Interviewer: The target is Na+/H+ antiporter subunit E from the PVC group, possibly just one domain of it: MSGAQPERSPFALRVLRSIGFIFFFLKELLVSSVRVAVDVIKPTISFQPGVIAFPLRASSDMEIMLLANVISLTPGTLSLDVSEDRKTLYIHAMYAADPEAVRAEIREGLEKRLLEAVR

The starting minibinder is: SFHEELLKIFAELLEAMKKEKEKQIESLAEFFKEQLKQHGYEEALELLLKKAKGINDPSVIYFAALQALEEIKKEQ

Folding the sequences together gives this model.
Amino acid sequence: MSGAQPERSPFALRVLRSIGFIFFFLKELLVSSVRVAVDVIKPTISFQPGVIAFPLRASSDMEIMLLANVISLTPGTLSLDVSEDRKTLYIHAMYAADPEAVRAEIREGLEKRLLEAVR
Amino acid sequence: SFHEELLKIFAELLEAMKKEKEKQIESLAEFFKEQLKQHGYEEALELLLKKAKGINDPSVIYFAALQALEEIKKEQ
């Protein structure tokens, strides 16, 4: 009788999802690098950098560390700090004109896939 | 478990890479700040771009410039 948690996937699916997460992350690095490079060579660029408060669904130390690190490695974003209650990740974003769009992109892209891979 | 151990290794690799990126940003920010004290903005920026030649992530340059400018504002 296994002690499986409600959201835990079988081992084979977790391995596949971890591989999928790594490829998704590599794709995000490439796309973001191209986007930033294009913006740098434009004759006129309007950046709106800012600090975004990102509400975490990630909860364990590993989940938060992985998420924060992949965000920091993604061109155009840096993880700054985690709140004392570990419910908020503060992110310095180069393109922060629409903070909710940035939060949704991270939540539905990086965080969702990360949690599906590790849980 | 084995899967968790692999994720820890991956996490440690990402942490090392993040710290290296943070060191690059800090180093360039300090350089740019020093150039801003000695030169006009356009010349300091040109020197920053020259110093940053070969960096694979151009957002590093952008974050370094923002950090330097913010630090100068705080010192006033």

Designer: All structures and binding effects here are model predictions, so experiments might show something different.

Interviewer: In the binder's first helix, Phe10 rests against the target's Phe21, Ile22 and Leu66. Does Phe10Gln make the binder stickier?

Designer: No, it is predicted to be far less sticky. The mutant cannot be placed on the target with confidence. A polar amide is probably a poor substitute for an aromatic ring in this hydrophobic patch, and the starting design remains the incumbent.

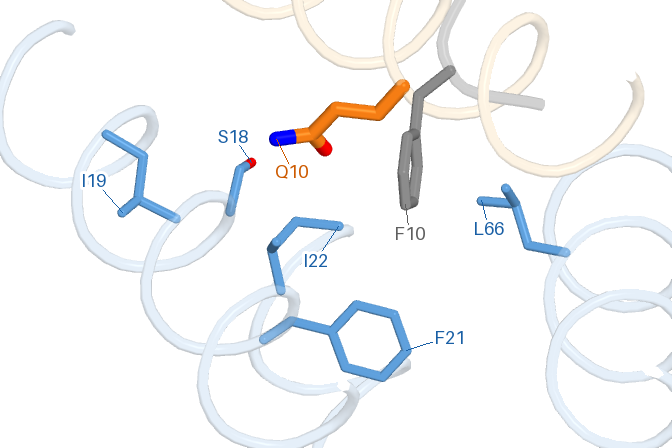
Phe10Gln near target Phe21, Ile22 and Leu66, with the old side chain gray, the new one orange and target residues blue. In every panel, a dashed line is a polar contact in that particular model; the description keeps to bonds found in a majority of the models.

Interviewer: Binder His3 touches target Phe11 and Arg14 and hydrogen-bonds to target Ser18. Does His3Glu reduce affinity?

Designer: Yes, predicted affinity falls. Glutamate forms a salt bridge with target Arg14 but gives up the other contacts. The charge pair apparently cannot repay the loss of the ring's packing and hydrogen bond, even with some new packing farther along the helix.

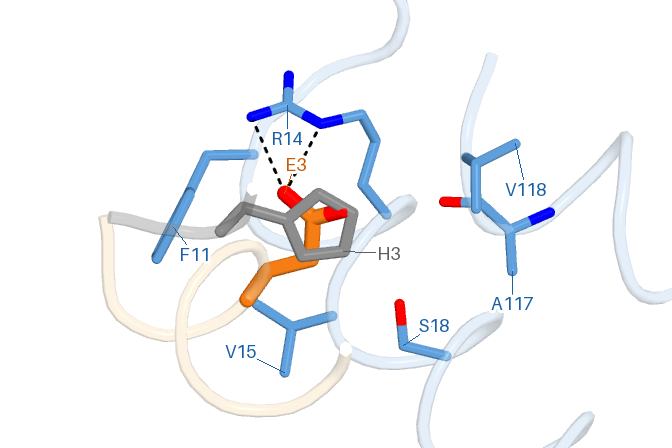
His3Glu near target Phe11, Arg14 and Ser18.

Interviewer: Later in that helix, Ile25 meets target Leu78. What's the binding outcome of Ile25Val?

Designer: A predicted reduction. Valine keeps no steady contact with the target. It is still hydrophobic and branched, but being a carbon shorter, it probably cannot reach the leucine.

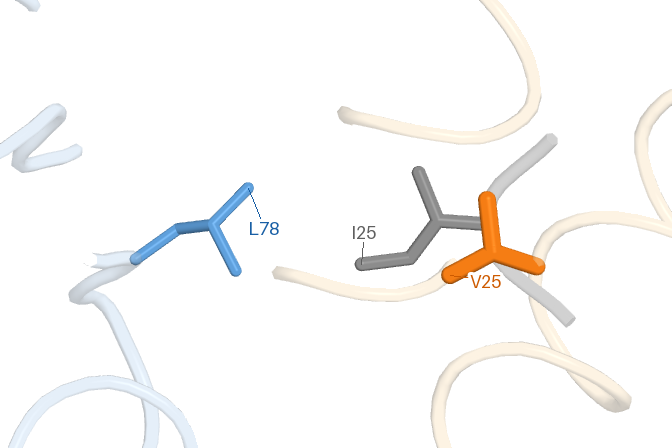
Ile25Val beside target Leu78.

Interviewer: Leu47, in the binder's second helix, has no lasting target contact. Would Leu47Ile compromise the hold?

Designer: Unlikely; the modelled hold stays about the same. Isoleucine does not engage the target either, so this looks like a conservative swap outside the interface. The incumbent keeps leucine.

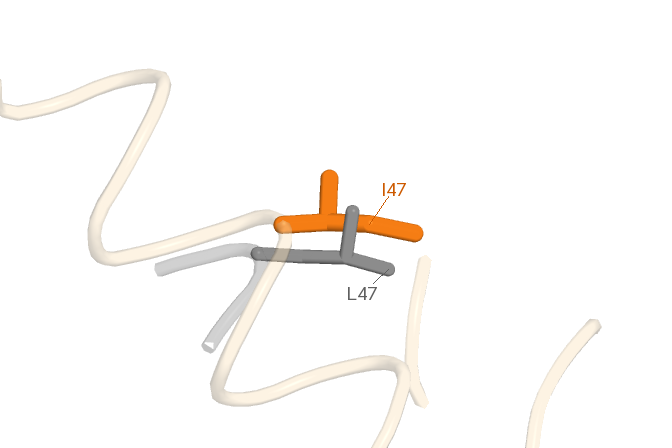
Leu47Ile, with no target residue close enough to be drawn.

Interviewer: Asp57, in the loop before the binder's third helix, lies against target Pro75. Does Asp57Glu impair binding?

Designer: No, predicted binding is left intact. Glutamate meets the same proline, suggesting there is room for a longer acidic side chain. With no gain, the mutation is not kept.

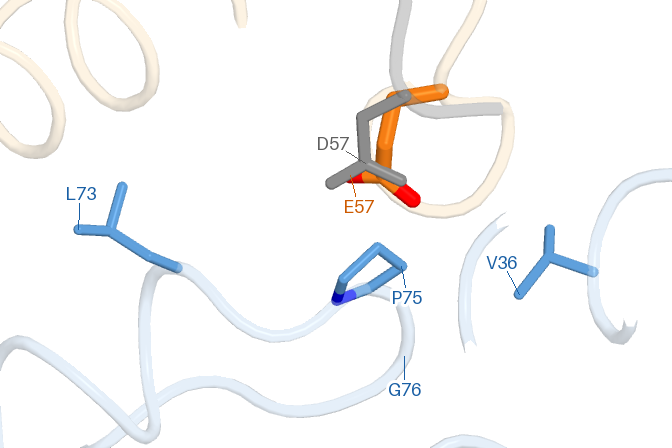
Asp57Glu near target Pro75 and Gly76.

Interviewer: Back to binder Phe10, against target Phe21, Ile22 and Leu66. Is the Phe10Ser mutant a worse binder than the incumbent?

Designer: Yes, it is predicted to bind far worse. Serine makes no stable target contact. Both a small and a longer polar residue fare badly here, which points to a need for hydrophobic bulk.

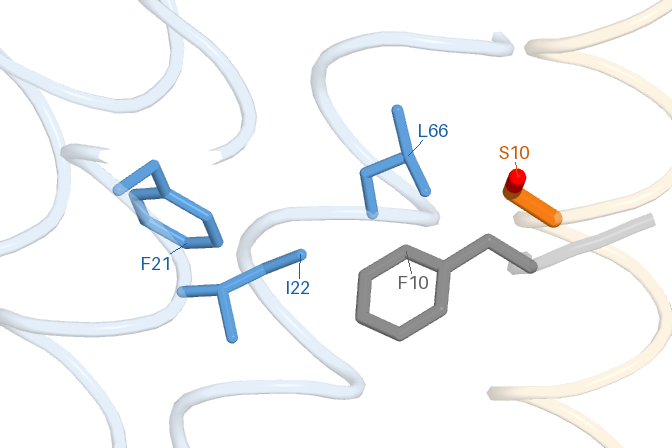
Phe10Ser near target Phe21, Ile22 and Leu66.

Interviewer: Binder Glu15 hydrogen-bonds to target Asn69. Does Glu15Ser make the binder stickier?

Designer: No, it is computed to be about equally sticky, so glutamate stays. Serine only grazes the asparagine. The hydrogen bond may be worth little because water can satisfy both partners instead.

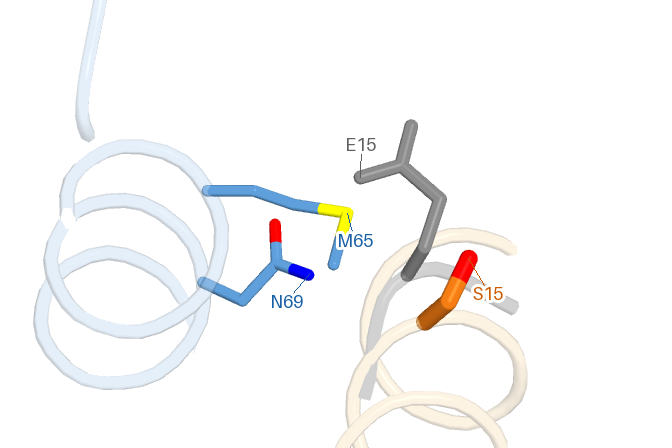
Glu15Ser near target Met65 and Asn69.

Interviewer: In the binder's third helix, Phe63 covers target Gly76, Thr77, Leu78 and His92. Does Phe63Ile reduce affinity?

Designer: No, predicted affinity is about unchanged. Isoleucine retains target Leu78 and His92 while the surroundings rearrange. Binder Asp57 gains a hydrogen bond to the backbone of target Gly76, and binder Pro58 picks up target Phe47 and Met94, but binder Ile25 and Tyr62 lose packing. These shifts may cancel out, and Phe63 stays.

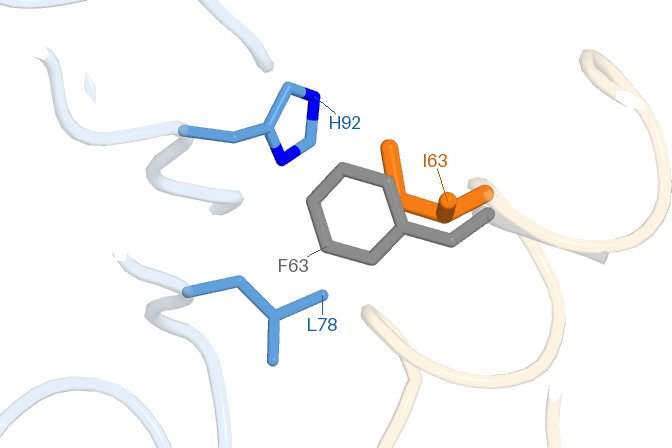
Phe63Ile near target Leu78 and His92, with the old binder laid onto the new pose.

Interviewer: Returning to binder Asp57, next to target Pro75, what's the binding outcome of Asp57Val?

Designer: A large predicted reduction. Valine loses the proline, and binder Ala11, Lys18 and Ile25 also shed contacts, though others appear. Since glutamate is tolerated, this position may need an acidic or polar group, perhaps to stabilize the start of the third helix.

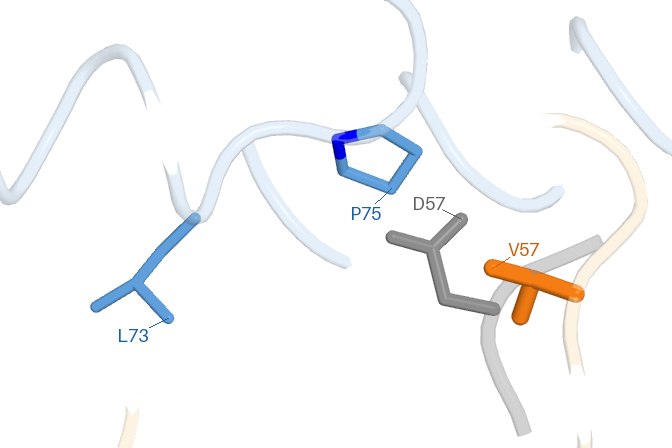
Asp57Val near target Leu73 and Pro75.

Interviewer: The binder's own Leu66, in the third helix, just brushes target His92. Would Leu66His compromise the hold?

Designer: Unlikely; the hold is expected to tighten, and this mutant becomes the incumbent. The new histidine settles against target His92, as does binder Tyr62. A polar ring may suit that neighbor better than a purely hydrophobic side chain does.

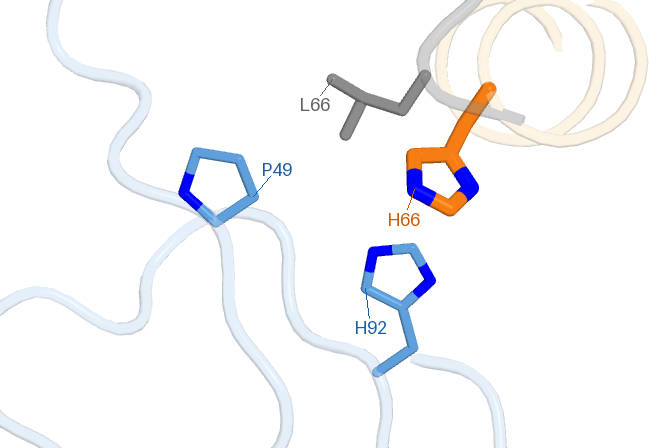
Leu66His near target Pro49 and His92.

Interviewer: In this incumbent, binder Phe63 still spans target Gly76, Thr77, Leu78 and His92. Does Phe63Leu impair binding?

Designer: Yes, predicted binding is severely impaired. Leucine hardly reaches target Leu78, and binder Ile25 loses that residue. Target His92 also loses its hydrogen bond with binder Tyr62 and its packing with binder His66. Isoleucine's tolerance suggests that shape matters more than aromaticity, although that comparison predates Leu66His.

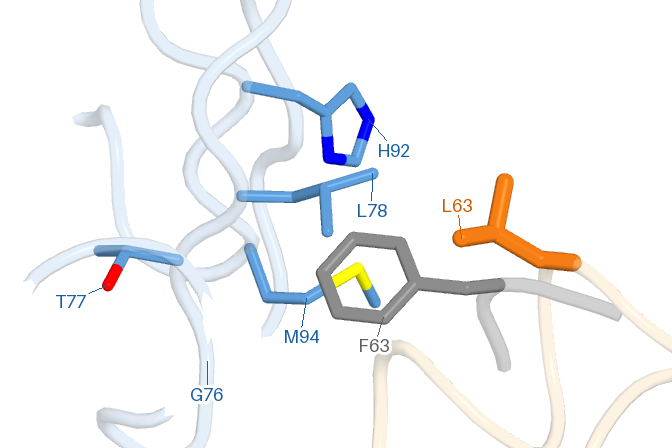
Phe63Leu near target Gly76, Thr77, Leu78 and His92.

Interviewer: Binder His66 now leans on target His92. Is the His66Thr mutant a worse binder than the incumbent?

Designer: No, it is predicted to bind about the same, although threonine makes only glancing contact there. The earlier gain may therefore owe more to replacing leucine with something polar than to ring packing. Histidine is retained.

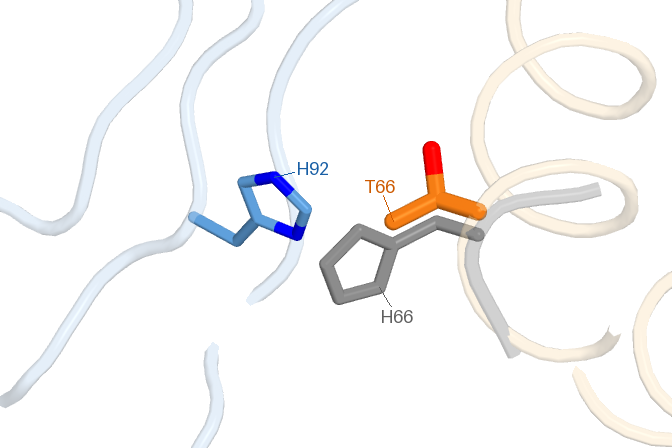
His66Thr beside target His92.

Interviewer: Binder Leu14 sits among target Phe25, Asn69 and Leu73. Does Leu14Glu make the binder stickier?

Designer: No, less sticky by prediction. Glutamate touches target Leu66, Asn69 and Leu73 but loses the phenylalanine. Placing a charge between leucines probably costs more in lost hydration than those contacts return.

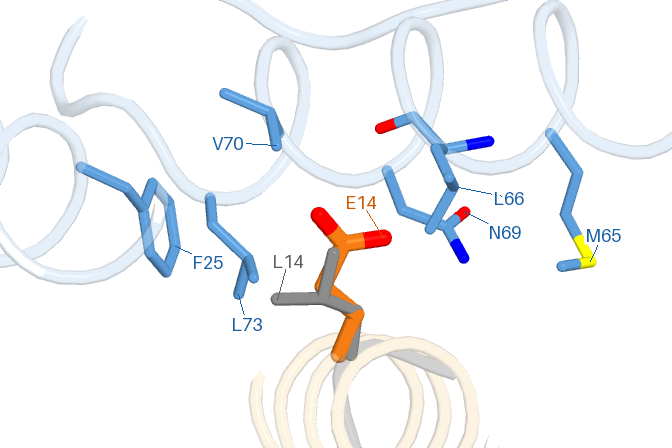
Leu14Glu near target Phe25, Leu66, Asn69 and Leu73.

Interviewer: Leu45, in the binder's second helix, makes no consistent target contact. Does Leu45Tyr reduce affinity?

Designer: No, it raises predicted affinity and joins Leu66His in the incumbent. Tyrosine hydrogen-bonds to the backbone of target Val40 and rests on target Pro43. Binder Pro58, Ser59 and Ile61 gain packing, while the first helix loses some, including binder Phe10 against target Phe21. The longer, hydroxyl-tipped side chain seems to extend the interface to a spot leucine cannot reach.

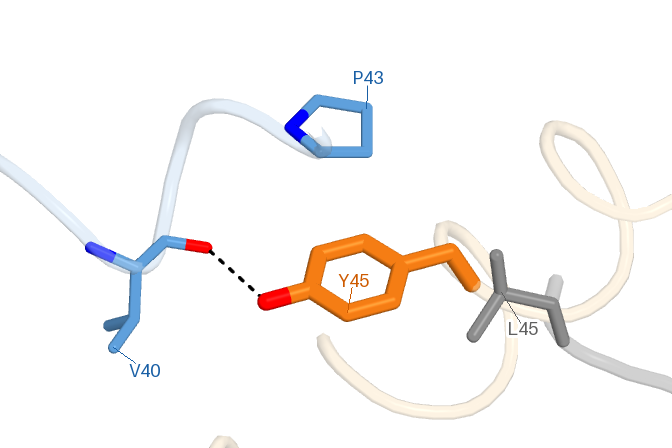
Leu45Tyr near target Val40 and Pro43.

Interviewer: Binder Tyr62 nestles among target Phe47, Pro49, His92 and Met94, hydrogen-bonding to the histidine. What's the binding outcome of Tyr62Leu?

Designer: A large predicted reduction, with no reliable bound arrangement from which to read contacts. Leucine lacks both the broad ring and the hydroxyl, and either loss could be responsible.

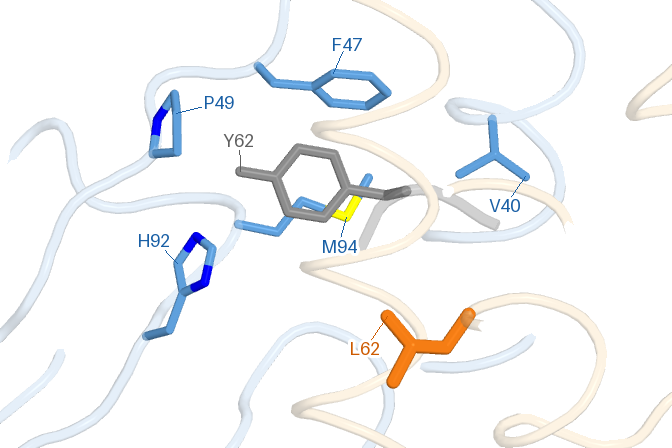
Tyr62Leu near target Phe47, Pro49, His92 and Met94, with the mutant laid onto the earlier design's pose.

Interviewer: In the binder's first helix, Lys18 lies along target Asn69 and Ser72. Would Lys18Ala compromise the hold?

Designer: Unlikely; the modelled hold tightens, so the incumbent takes this mutation too. Alanine touches only target Asn69, and binder Glu15 loses its hydrogen bond to that residue. The contacts don't explain the gain. Possibly a long, charged side chain is costly to confine here.

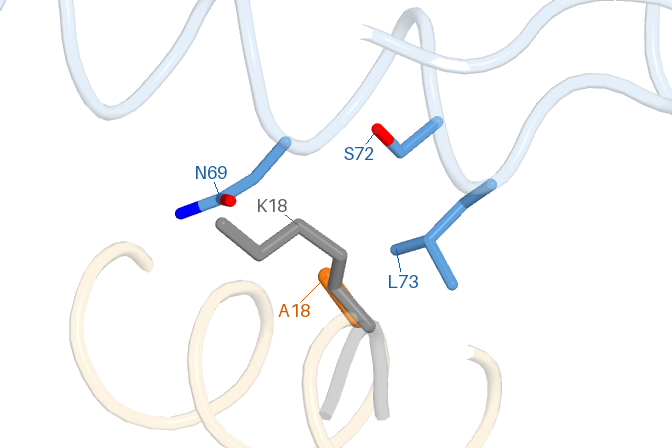
Lys18Ala near target Asn69, Ser72 and Leu73.

Interviewer: Binder Leu7 contacts target Val118. Does Leu7Ala impair binding?

Designer: No, binding is expected to remain intact. Alanine loses the valine and only skims target Met62, so leucine's contact seems to contribute little. The incumbent is unchanged.

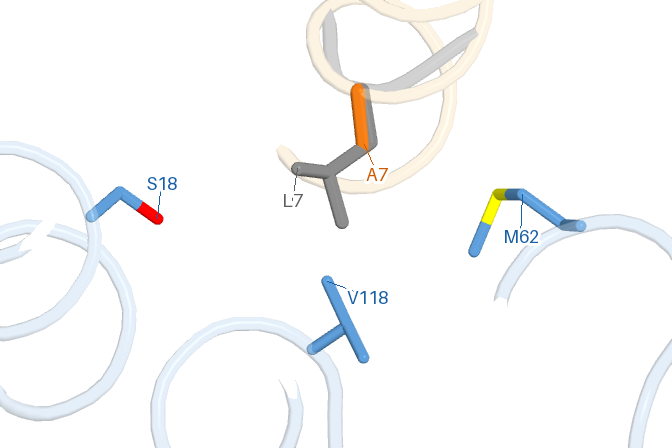
Leu7Ala near target Ser18, Met62 and Val118.

Interviewer: Binder Lys8 scarcely reaches target Met62. Is the Lys8Leu mutant a worse binder than the incumbent?

Designer: No, its computed binding is about the same. Leucine does sit against the methionine, but that added hydrophobic contact is apparently too minor to matter, and lysine stays.

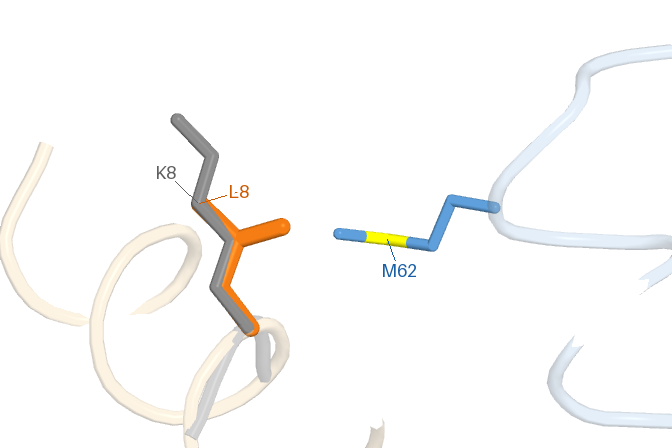
Lys8Leu beside target Met62.

Interviewer: Binder Ala11 touches the target's Leu66. Does Ala11Val make the binder stickier?

Designer: No, it is predicted to be about equally sticky and is not adopted. Valine meets the same leucine, so the extra bulk seems to fit without finding a new partner.

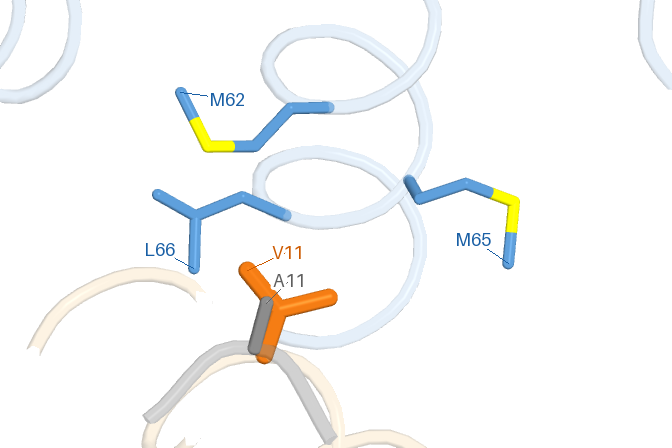
Ala11Val near target Met62, Met65 and Leu66.

Interviewer: Which design comes out best overall?

Designer: The Lys18Ala/Leu45Tyr/Leu66His mutant, which is predicted to bind far better than the start and has a confidently modelled interface.

Its sequence is: SFHEELLKIFAELLEAMAKEKEKQIESLAEFFKEQLKQHGYEEAYELLLKKAKGINDPSVIYFAAHQALEEIKKEQ

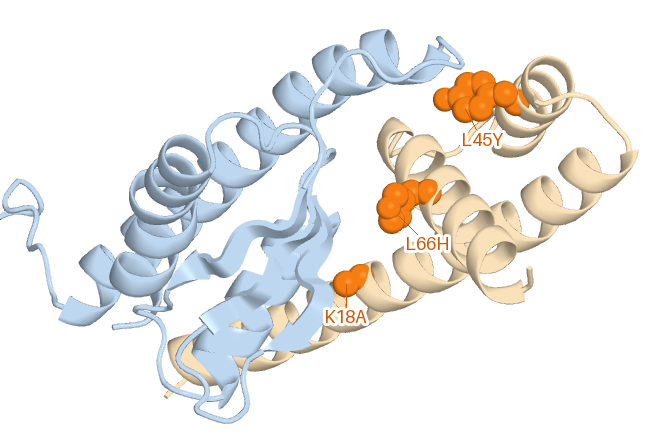
The final complex, with the target pale blue, the binder pale orange and the side chains of Lys18Ala/Leu45Tyr/Leu66His as orange spheres.

Interviewer: What does this target want from a binder?

Designer: The predictions favor a closely fitted third helix, with binder Tyr62 against target Phe47, Pro49, His92 and Met94, and binder Phe63 over target Gly76 to Leu78. Nearby, they favor histidine or threonine at binder position 66 and an acidic residue at 57. In the second helix, they favor Tyr45 reaching the target's backbone around Val40.

Along the binder's first helix, they favor His3 for packing and hydrogen bonding, hydrophobic Leu14 and Ile25 against target Leu73 and Leu78 respectively, and a small alanine at 18. Binder Phe10 also looks worth keeping, although it has no steady target contact in the final model. Binder positions 7, 8, 11, 15 and 47 appear more forgiving.

The predictions argue against polar residues at binder position 10, glutamate at 3 or 14, and valine at 25 or 57. They also disfavor leucine at 62 or 63, where being hydrophobic is not enough and the side chain's shape appears to count.